Interviewer: The starting design is a 68-residue minibinder against ribosome hibernation promoting factor from a Rhodocyclaceae bacterium.

The target is: MQVRIQAHDFDLTPALRDHVTQRVRFAMTRYRDHVHRVDVRLSDENGPRGGVDKRCRLHLRVGGLPDIVVDDTELDLYAAVTRSAERAERALGRQIRRSRSTPSQRLRDWPTETEAGTAEHA

The binder is: QDLYDDLKAFFRNLRNERARRAAFRRFMRKVAAGDAEAREALRRVDELSVEEQLSIGLRVFNRVQDAQ

Here is the predicted structure of the unmutated complex.
Amino acid sequence: MQVRIQAHDFDLTPALRDHVTQRVRFAMTRYRDHVHRVDVRLSDENGPRGGVDKRCRLHLRVGGLPDIVVDDTELDLYAAVTRSAERAERALGRQIRRSRSTPSQRLRDWPTETEAGTAEHA
Amino acid sequence: QDLYDDLKAFFRNLRNERARRAAFRRFMRKVAAGDAEAREALRRVDELSVEEQLSIGLRVFNRVQDAQ
């Protein structure tokens, strides 16, 4: 799994780059054989005037499955990375489970619009 | 799996100092025999900032996973 990081509007120190890389690798642990690449984009949305202003976008390239894109904006960068990584893990887990089994075998009668509205209609 | 769950517990408890430190100690003790950074972190747990605990925890976890 490759992790690439770009920072916009602030300095990405080697120490910060290493920390974000390790955090993303940790978040993807359960599915690391499925994920080929994670592109991380970090930015400061509101600059000197902002409140909730640190954004993290993750773009996952998943083997044999559609890409996953999530983002999160928080008061601090660590929180943005943590939250987006957790969202990406959950989205990835759902996508992998769907790809392994017949969609109609989900428990609890979840709505079927996911099955009817998936990319296969495209 | 139990190492992953231990580090997740650490992340869930960032605002709870007692639970955070307990999770960190539990994780590091499981790997200390084979990891020098983990042994050092365990000795210095009261001196480490939250940011240092996070960085060390992640680094140690990923190293252990890579060695699998």

How does it sit?

Designer: Its first and fourth helices meet a helix of the target, with binder residues Tyr4, Leu7, Lys8, Phe11, Leu58 and Phe61 gathered around target Phe26. All structures and binding effects here are computed and would need confirming by experiment.

Interviewer: Take binder Tyr4 to Asp and Leu7 to Asp. Both touch target Phe26, and the tyrosine also meets Thr29 and Arg30 and hydrogen-bonds to Glu89. Is predicted binding up, down or flat?

Designer: Far down, with no reliable placement on the target. Short, charged side chains probably make poor cover for a nonpolar ring.

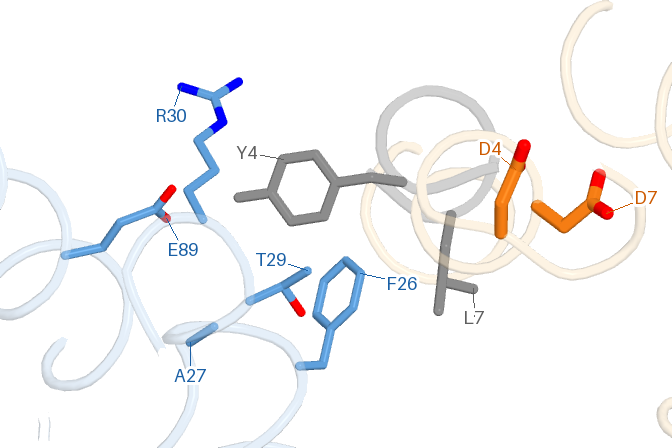
Tyr4 to Asp and Leu7 to Asp, overlaid on the earlier pose near target Phe26 and Glu89, with old side chains gray, new ones orange and target residues blue. Here and below, any dashes link polar atoms that lie close in one sampled model; a bond that most other predictions lack is treated as absent in the text.

Interviewer: Next come Leu7 to Phe, Leu58 to Phe and Gln65 to Leu. Both leucines contact target Phe26, Leu58 also meets Gln22 and Arg23, and Gln65 grazes Thr29 and Arg32. Is an improvement predicted?

Designer: No, a large regression, and the pose is uncertain. The added rings may crowd Phe26, though no single change can be blamed.

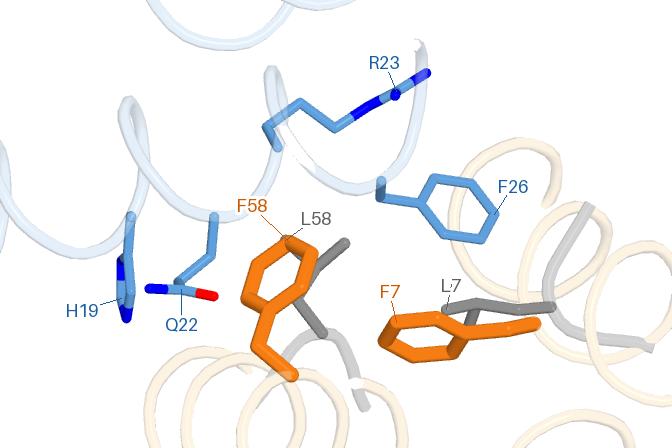
Leu58 to Phe and Leu7 to Phe, near target Gln22, Arg23 and Phe26.

Interviewer: What about Leu7 to Ile, Leu54 to Tyr and Ser55 to Leu? The first sits against target Phe26, and the others skim His19. Does modelled binding weaken or strengthen?

Designer: Neither; it's about steady. Ile7 keeps Phe26, Tyr54 and Leu55 settle against His19, and Tyr54 hydrogen-bonds to target Arg23. Binder Arg59 gains Gln22, but Lys8 loses Phe26 and Phe11 loses Arg23. These may cancel out, and the start remains the working design.

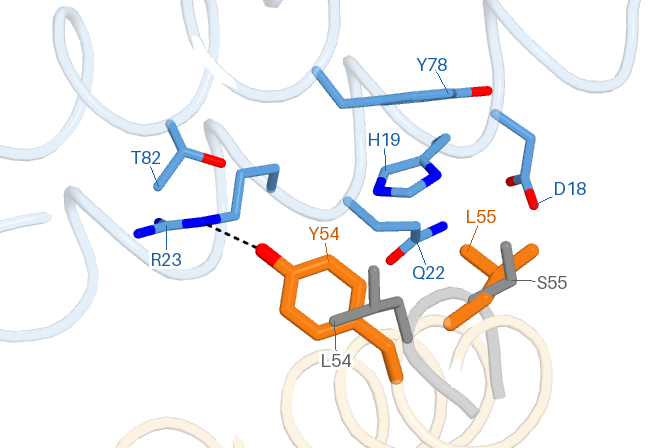
Leu54 to Tyr and Ser55 to Leu, near target His19 and Arg23.

Interviewer: Binder Phe61 rests against target Phe26 and Thr29. Which way does Phe61 to Tyr move predicted binding?

Designer: Sharply down, leaving no dependable pose. The added hydroxyl may be buried without a hydrogen-bond partner.

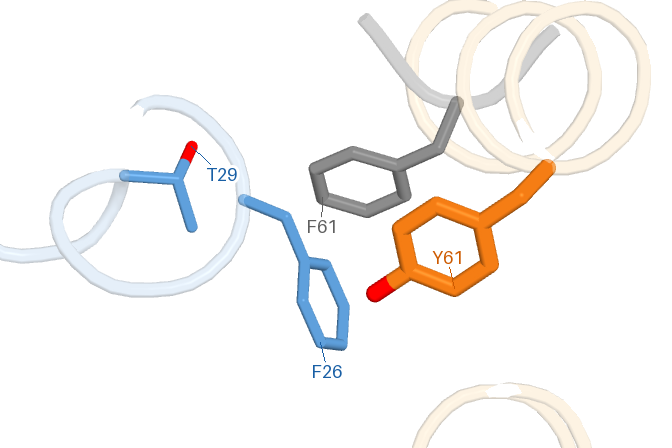
Phe61 to Tyr, beside target Phe26 and Thr29.

Interviewer: Binder Leu54 only brushes target His19. Is Leu54 to Ser a predicted improvement?

Designer: No, a large regression, with no clear docking. So light a contact doesn't explain the loss.

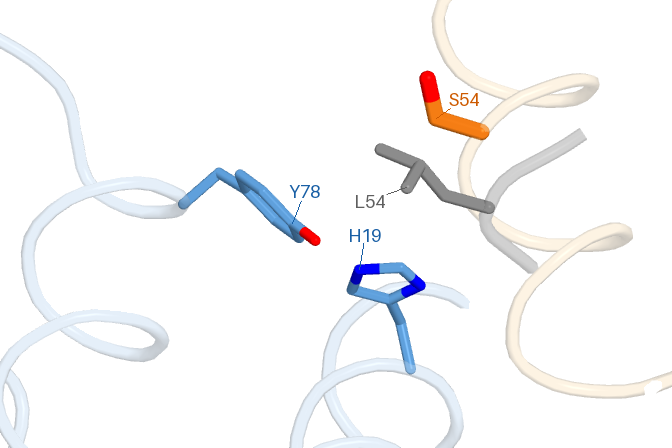
Leu54 to Ser, overlaid on the earlier pose near target His19 and Tyr78.

Interviewer: Consider Phe11 to Leu, Asn62 to Leu and Gln65 to Glu. Phe11 touches target Arg23 and Phe26, Asn62 hydrogen-bonds to Gln22 and leans on Arg25, and Gln65 just reaches Thr29 and Arg32. Is binding expected to weaken or strengthen?

Designer: To weaken greatly, with the placement unresolved. Losing the asparagine's hydrogen bonds without enough packing in return might contribute, but the changes aren't separated.

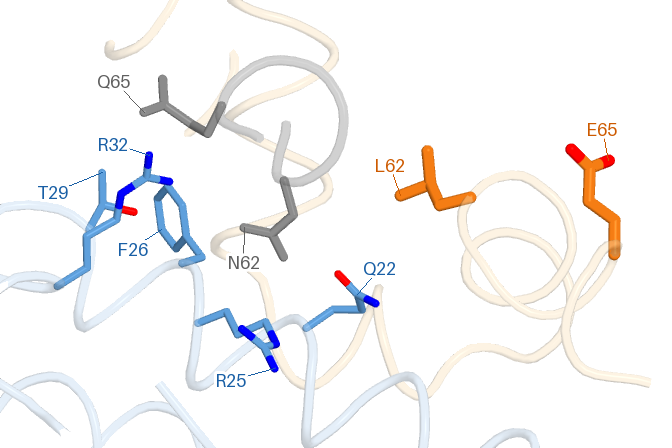
Asn62 to Leu and Gln65 to Glu, overlaid on the earlier pose near target Gln22, Arg25 and Arg32.

Interviewer: Now Asp5 to Trp and Asn62 to Phe. Asp5 grazes target Arg30, and Asn62 has those contacts with Gln22 and Arg25. Up, down or flat?

Designer: Predicted binding is up, and this becomes the working design. Trp5 lies against target Arg30, while Phe62 spans Gln22, Arg25 and Phe26. Broad rings can cover both arginine side chains and other rings, which may explain the gain, though neither change earns the credit alone.

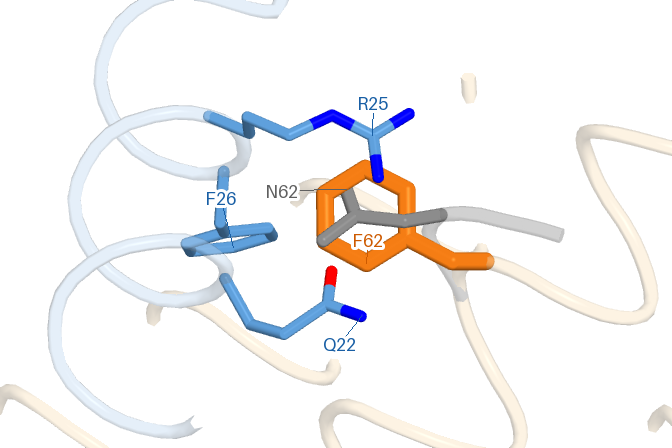
Asn62 to Phe, beside target Gln22, Arg25 and Phe26.

Interviewer: In that design, Leu58 contacts target Gln22, Arg23 and Phe26. Does Leu58 to Phe improve computed binding?

Designer: No, it's a regression. The ring keeps the same partners, but binder Lys8 loses its hold on Phe26. The extra bulk may disturb neighbouring packing.

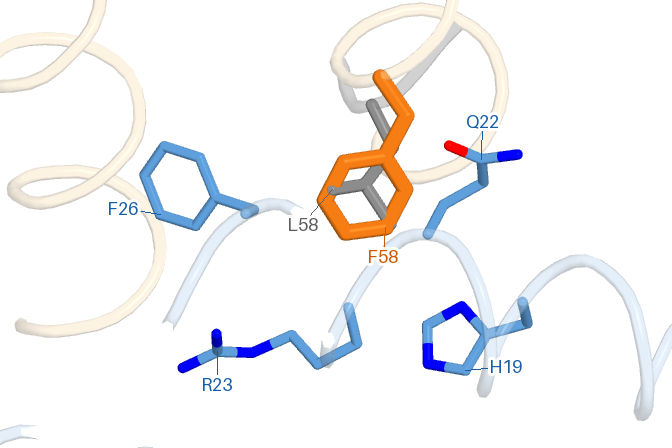
Leu58 to Phe, beside target Gln22, Arg23 and Phe26.

Interviewer: Take Phe11 to Tyr, Leu58 to Lys and Asp66 to Glu. Phe11 now meets target Arg23, Phe26 and Thr82, Leu58 sits as before, and Asp66 has no lasting partner. Weaker or stronger?

Designer: Much weaker in the prediction, with no trustworthy pose. One plausible cause is the lysine, which brings positive charge into nonpolar packing beside target Arg23.

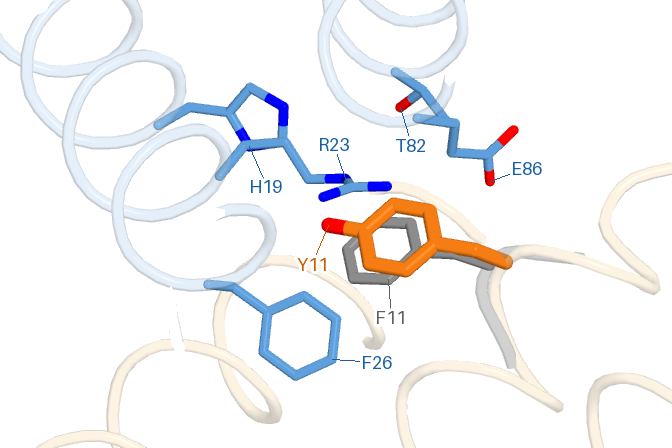
Phe11 to Tyr, overlaid on the earlier pose near target Arg23, Phe26 and Thr82.

Interviewer: Binder Lys8 lies along target Phe26 and forms a salt bridge with Glu89. Where does Lys8 to Val send modelled binding?

Designer: Far down, and the docking becomes uncertain. Lysine offers a long nonpolar stem with a charged tip, and valine probably replaces neither.

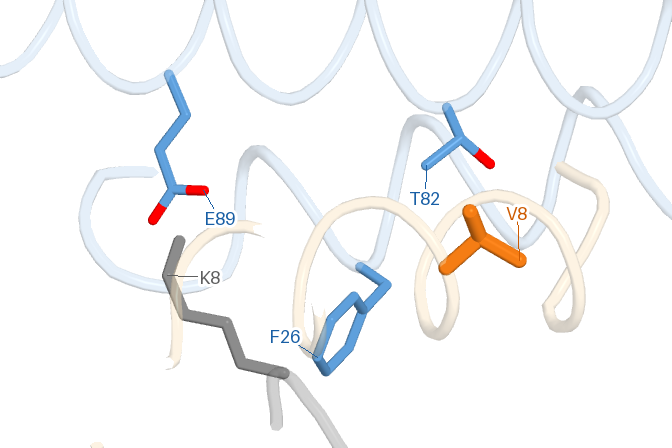
Lys8 to Val, overlaid on the earlier pose near target Phe26 and Glu89.

Interviewer: Glu51 to Gln and Leu54 to Ser alter binder residues that currently have no consistent target contact. Any predicted improvement?

Designer: No, a large regression without a settled pose. The contacts don't account for it, though Ser54 also fared badly alone. Serine may make the binder's helix less stable.

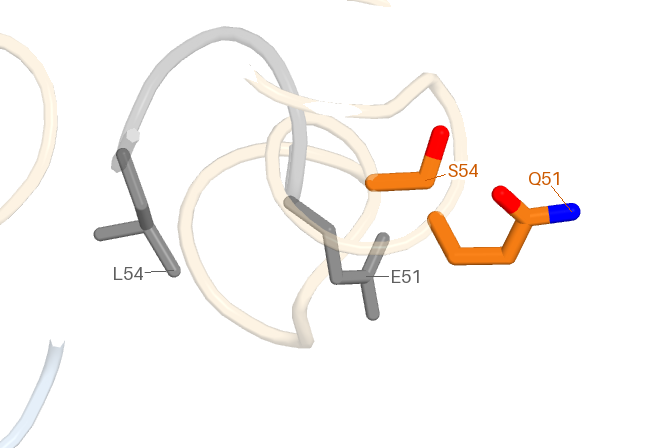
Leu54 to Ser and Glu51 to Gln, overlaid on the earlier pose.

Interviewer: Then Leu7 to Ala, Leu14 to Pro and Leu54 to Glu. Only Leu7 steadily touches the target, at Phe26; Leu14 is in a binder loop. Does predicted binding weaken or strengthen?

Designer: It weakens greatly, and no convincing complex emerges. Alanine could uncover Phe26, proline could distort the loop, or position 54 could need a less polar residue.

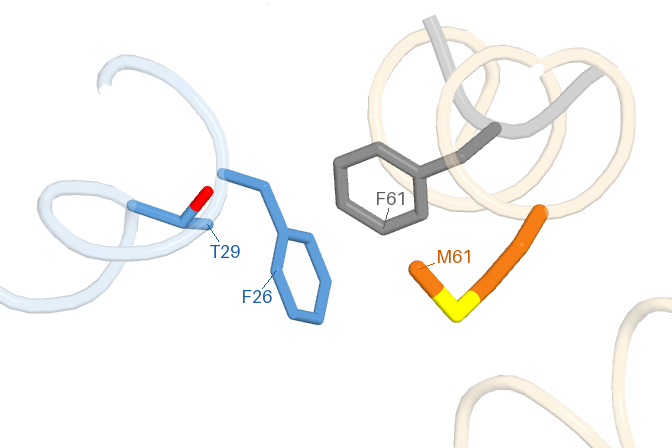
Phe61 to Met, overlaid on the earlier pose near target Phe26 and Thr29.

Interviewer: Before that design in the series comes Phe61 to Met, on the same working design, where Phe61 touches target Phe26. Does that weaken or strengthen modelled binding?

Designer: It weakens it greatly, again with no reliable placement. Since tyrosine also fares badly here, the site seems to favor a flat, wholly nonpolar ring. Neither this change nor the three leucine replacements are carried forward.

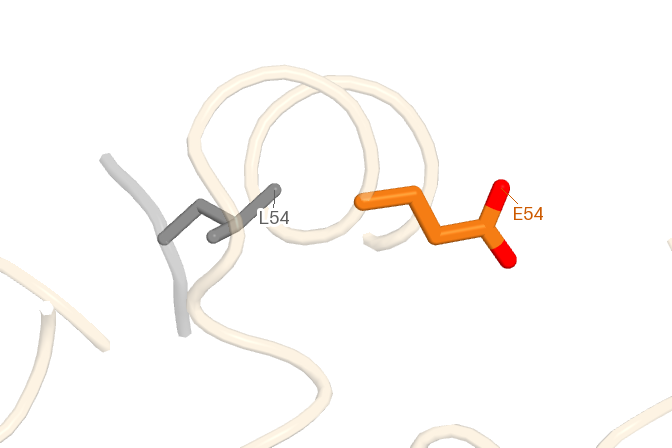
Leu54 to Glu, overlaid on the earlier pose.

Interviewer: Next, Leu7 to Ile and Phe62 to Thr. Both old residues contact target Phe26, and Phe62 also covers Gln22 and Arg25. Is an improvement expected?

Designer: No, a large regression, with the pose in doubt. Ile7 was tolerated in an earlier combination, so suspicion falls on the small threonine replacing the ring.

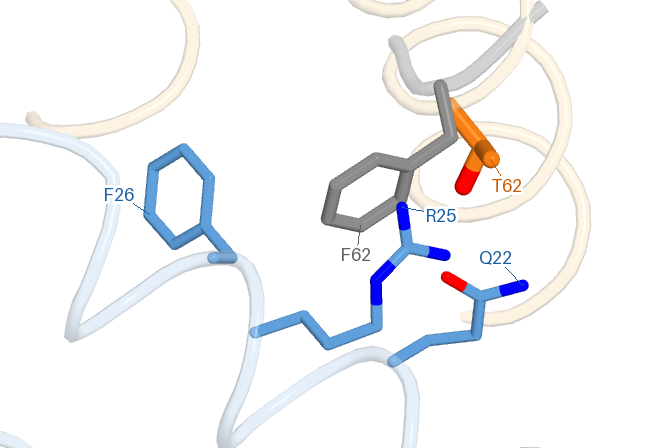
Phe62 to Thr, overlaid on the earlier pose near target Gln22, Arg25 and Phe26.

Interviewer: And Leu58 to Tyr with Phe62 to Ala? Between them, the old residues cover target Gln22, Arg23, Arg25 and Phe26. Weaker or stronger?

Designer: Predicted binding is far weaker, with no clear placement. Too much bulk at 58 and too little at 62 would fit the earlier designs, although their shares are unknown.

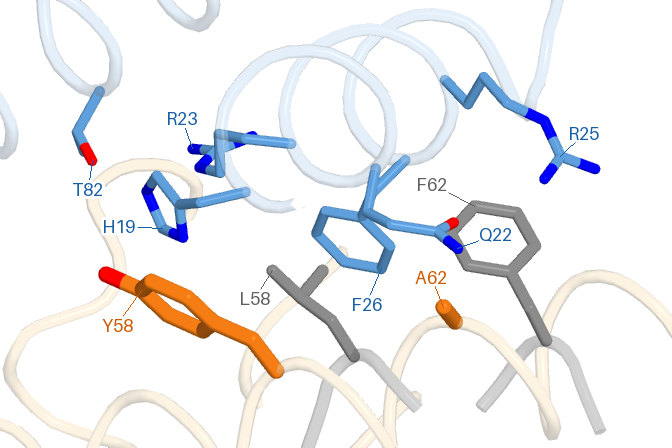
Leu58 to Tyr and Phe62 to Ala, overlaid on the earlier pose near target Gln22, Arg23, Arg25 and Phe26.

Interviewer: Phe11 to Leu comes alone now, replacing the ring against target Arg23, Phe26 and Thr82. Is computed binding up, down or flat?

Designer: About flat, so the working design stays. Leucine keeps Arg23 and Phe26 but loses Thr82, suggesting that a smaller nonpolar side chain is enough here.

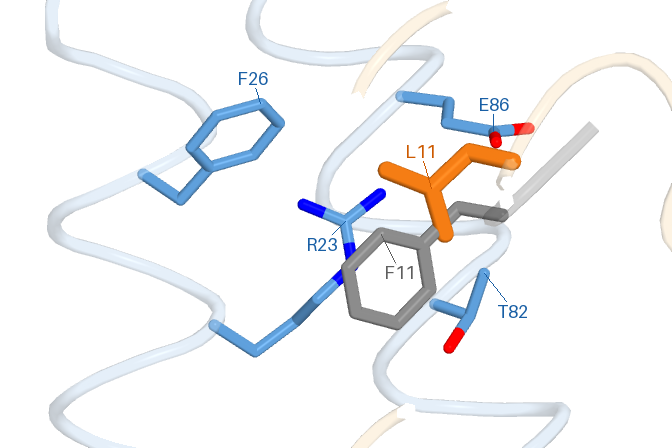
Phe11 to Leu, near target Arg23, Phe26 and Thr82.

Interviewer: Suppose Phe11 to Leu, at that same site, comes with Gly34 to Leu and Glu51 to Gln. Neither Gly34, in the binder's second helix, nor Glu51, in its fourth, has a regular target partner. An improvement?

Designer: Yes, a predicted improvement, and all three enter the working design. Gln51 reaches target Tyr78, Leu11 keeps Arg23 and Phe26, and Leu34 makes no lasting contact, while binder Trp5 loses Arg30. Since Leu11 alone was neutral, the Tyr78 contact is a plausible source, but an effect of Leu34 on the fold is possible too.

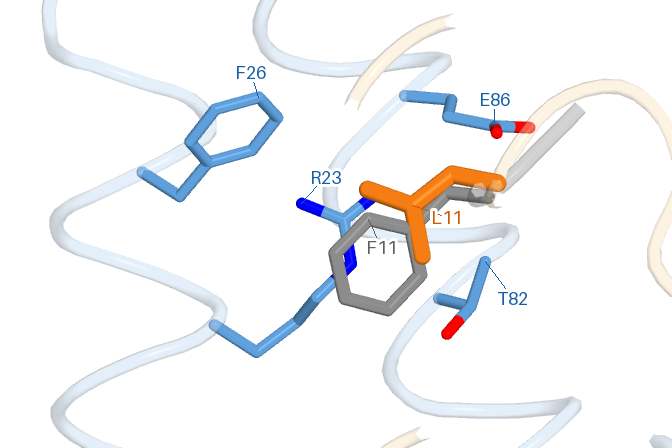
Phe11 to Leu, with target Arg23, Phe26, Thr82 and Glu86.

Interviewer: With binder Gln51 against target Tyr78, does Gln51 to Tyr weaken or strengthen modelled binding?

Designer: It strengthens it greatly, and the change is kept. Tyr51 has the same partner, but its ring probably offers Tyr78 a broader, more rigid surface than glutamine does.

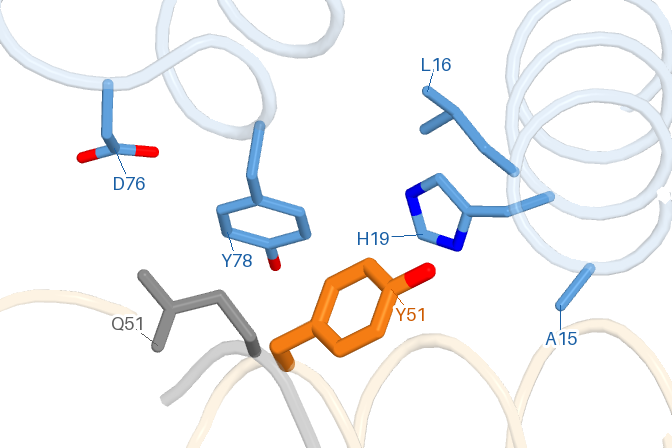
Gln51 to Tyr, near target His19 and Tyr78.

Interviewer: Take Tyr4 to Phe and Tyr51 to Met. Tyr4 touches target Phe26, Thr29 and Arg30 and hydrogen-bonds to Glu89, while Tyr51 meets Tyr78. Up, down or flat?

Designer: Predicted binding is far down, with no dependable pose. The hydroxyl that bonds to Glu89 and the ring against Tyr78 go together, so either loss or both could be responsible.

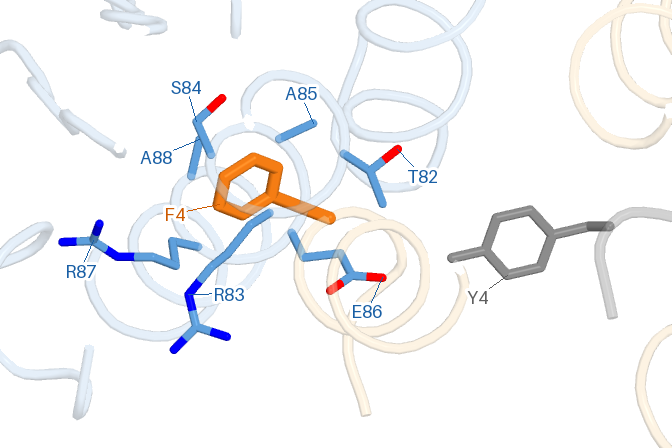
Tyr4 to Phe, overlaid on the earlier pose, with target Thr82, Ala85 and Glu86.

Interviewer: Which design comes out best overall?

Designer: The one carrying Asp5 to Trp, Phe11 to Leu, Gly34 to Leu, Glu51 to Tyr and Asn62 to Phe. It is predicted to bind far better than the start, with a confidently modelled interface.

Its sequence is: QDLYWDLKAFLRNLRNERARRAAFRRFMRKVAALDAEAREALRRVDELSVYEQLSIGLRVFFRVQDAQ

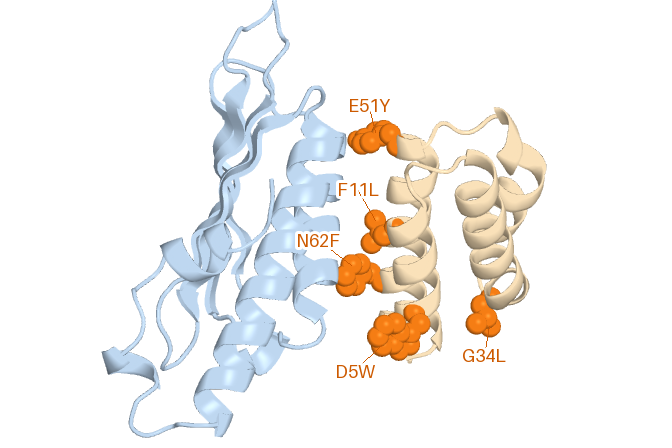
The whole final complex, with the target pale blue, the binder pale orange and side chains that differ from the start as orange spheres.

Interviewer: So what does this target want from a binder?

Designer: The predictions favor closely fitted nonpolar packing around target Phe26. On the binder, that means leucine or perhaps isoleucine at 7, leucine or phenylalanine at 11, leucine at 58, and phenylalanine at 61 and 62. Binder Tyr4 and Lys8 join that packing while their polar tips reach target Glu89. Further along, the predictions favor tyrosine at 51 against target Tyr78, with binder Leu54 and Ser55 meeting target His19.

They disfavor serine at 54, valine at 8, a ring at 58, and tyrosine or methionine at 61. Designs with several changes also suggest, less certainly, avoiding charge at 4, 7 or 58 and small side chains at 62.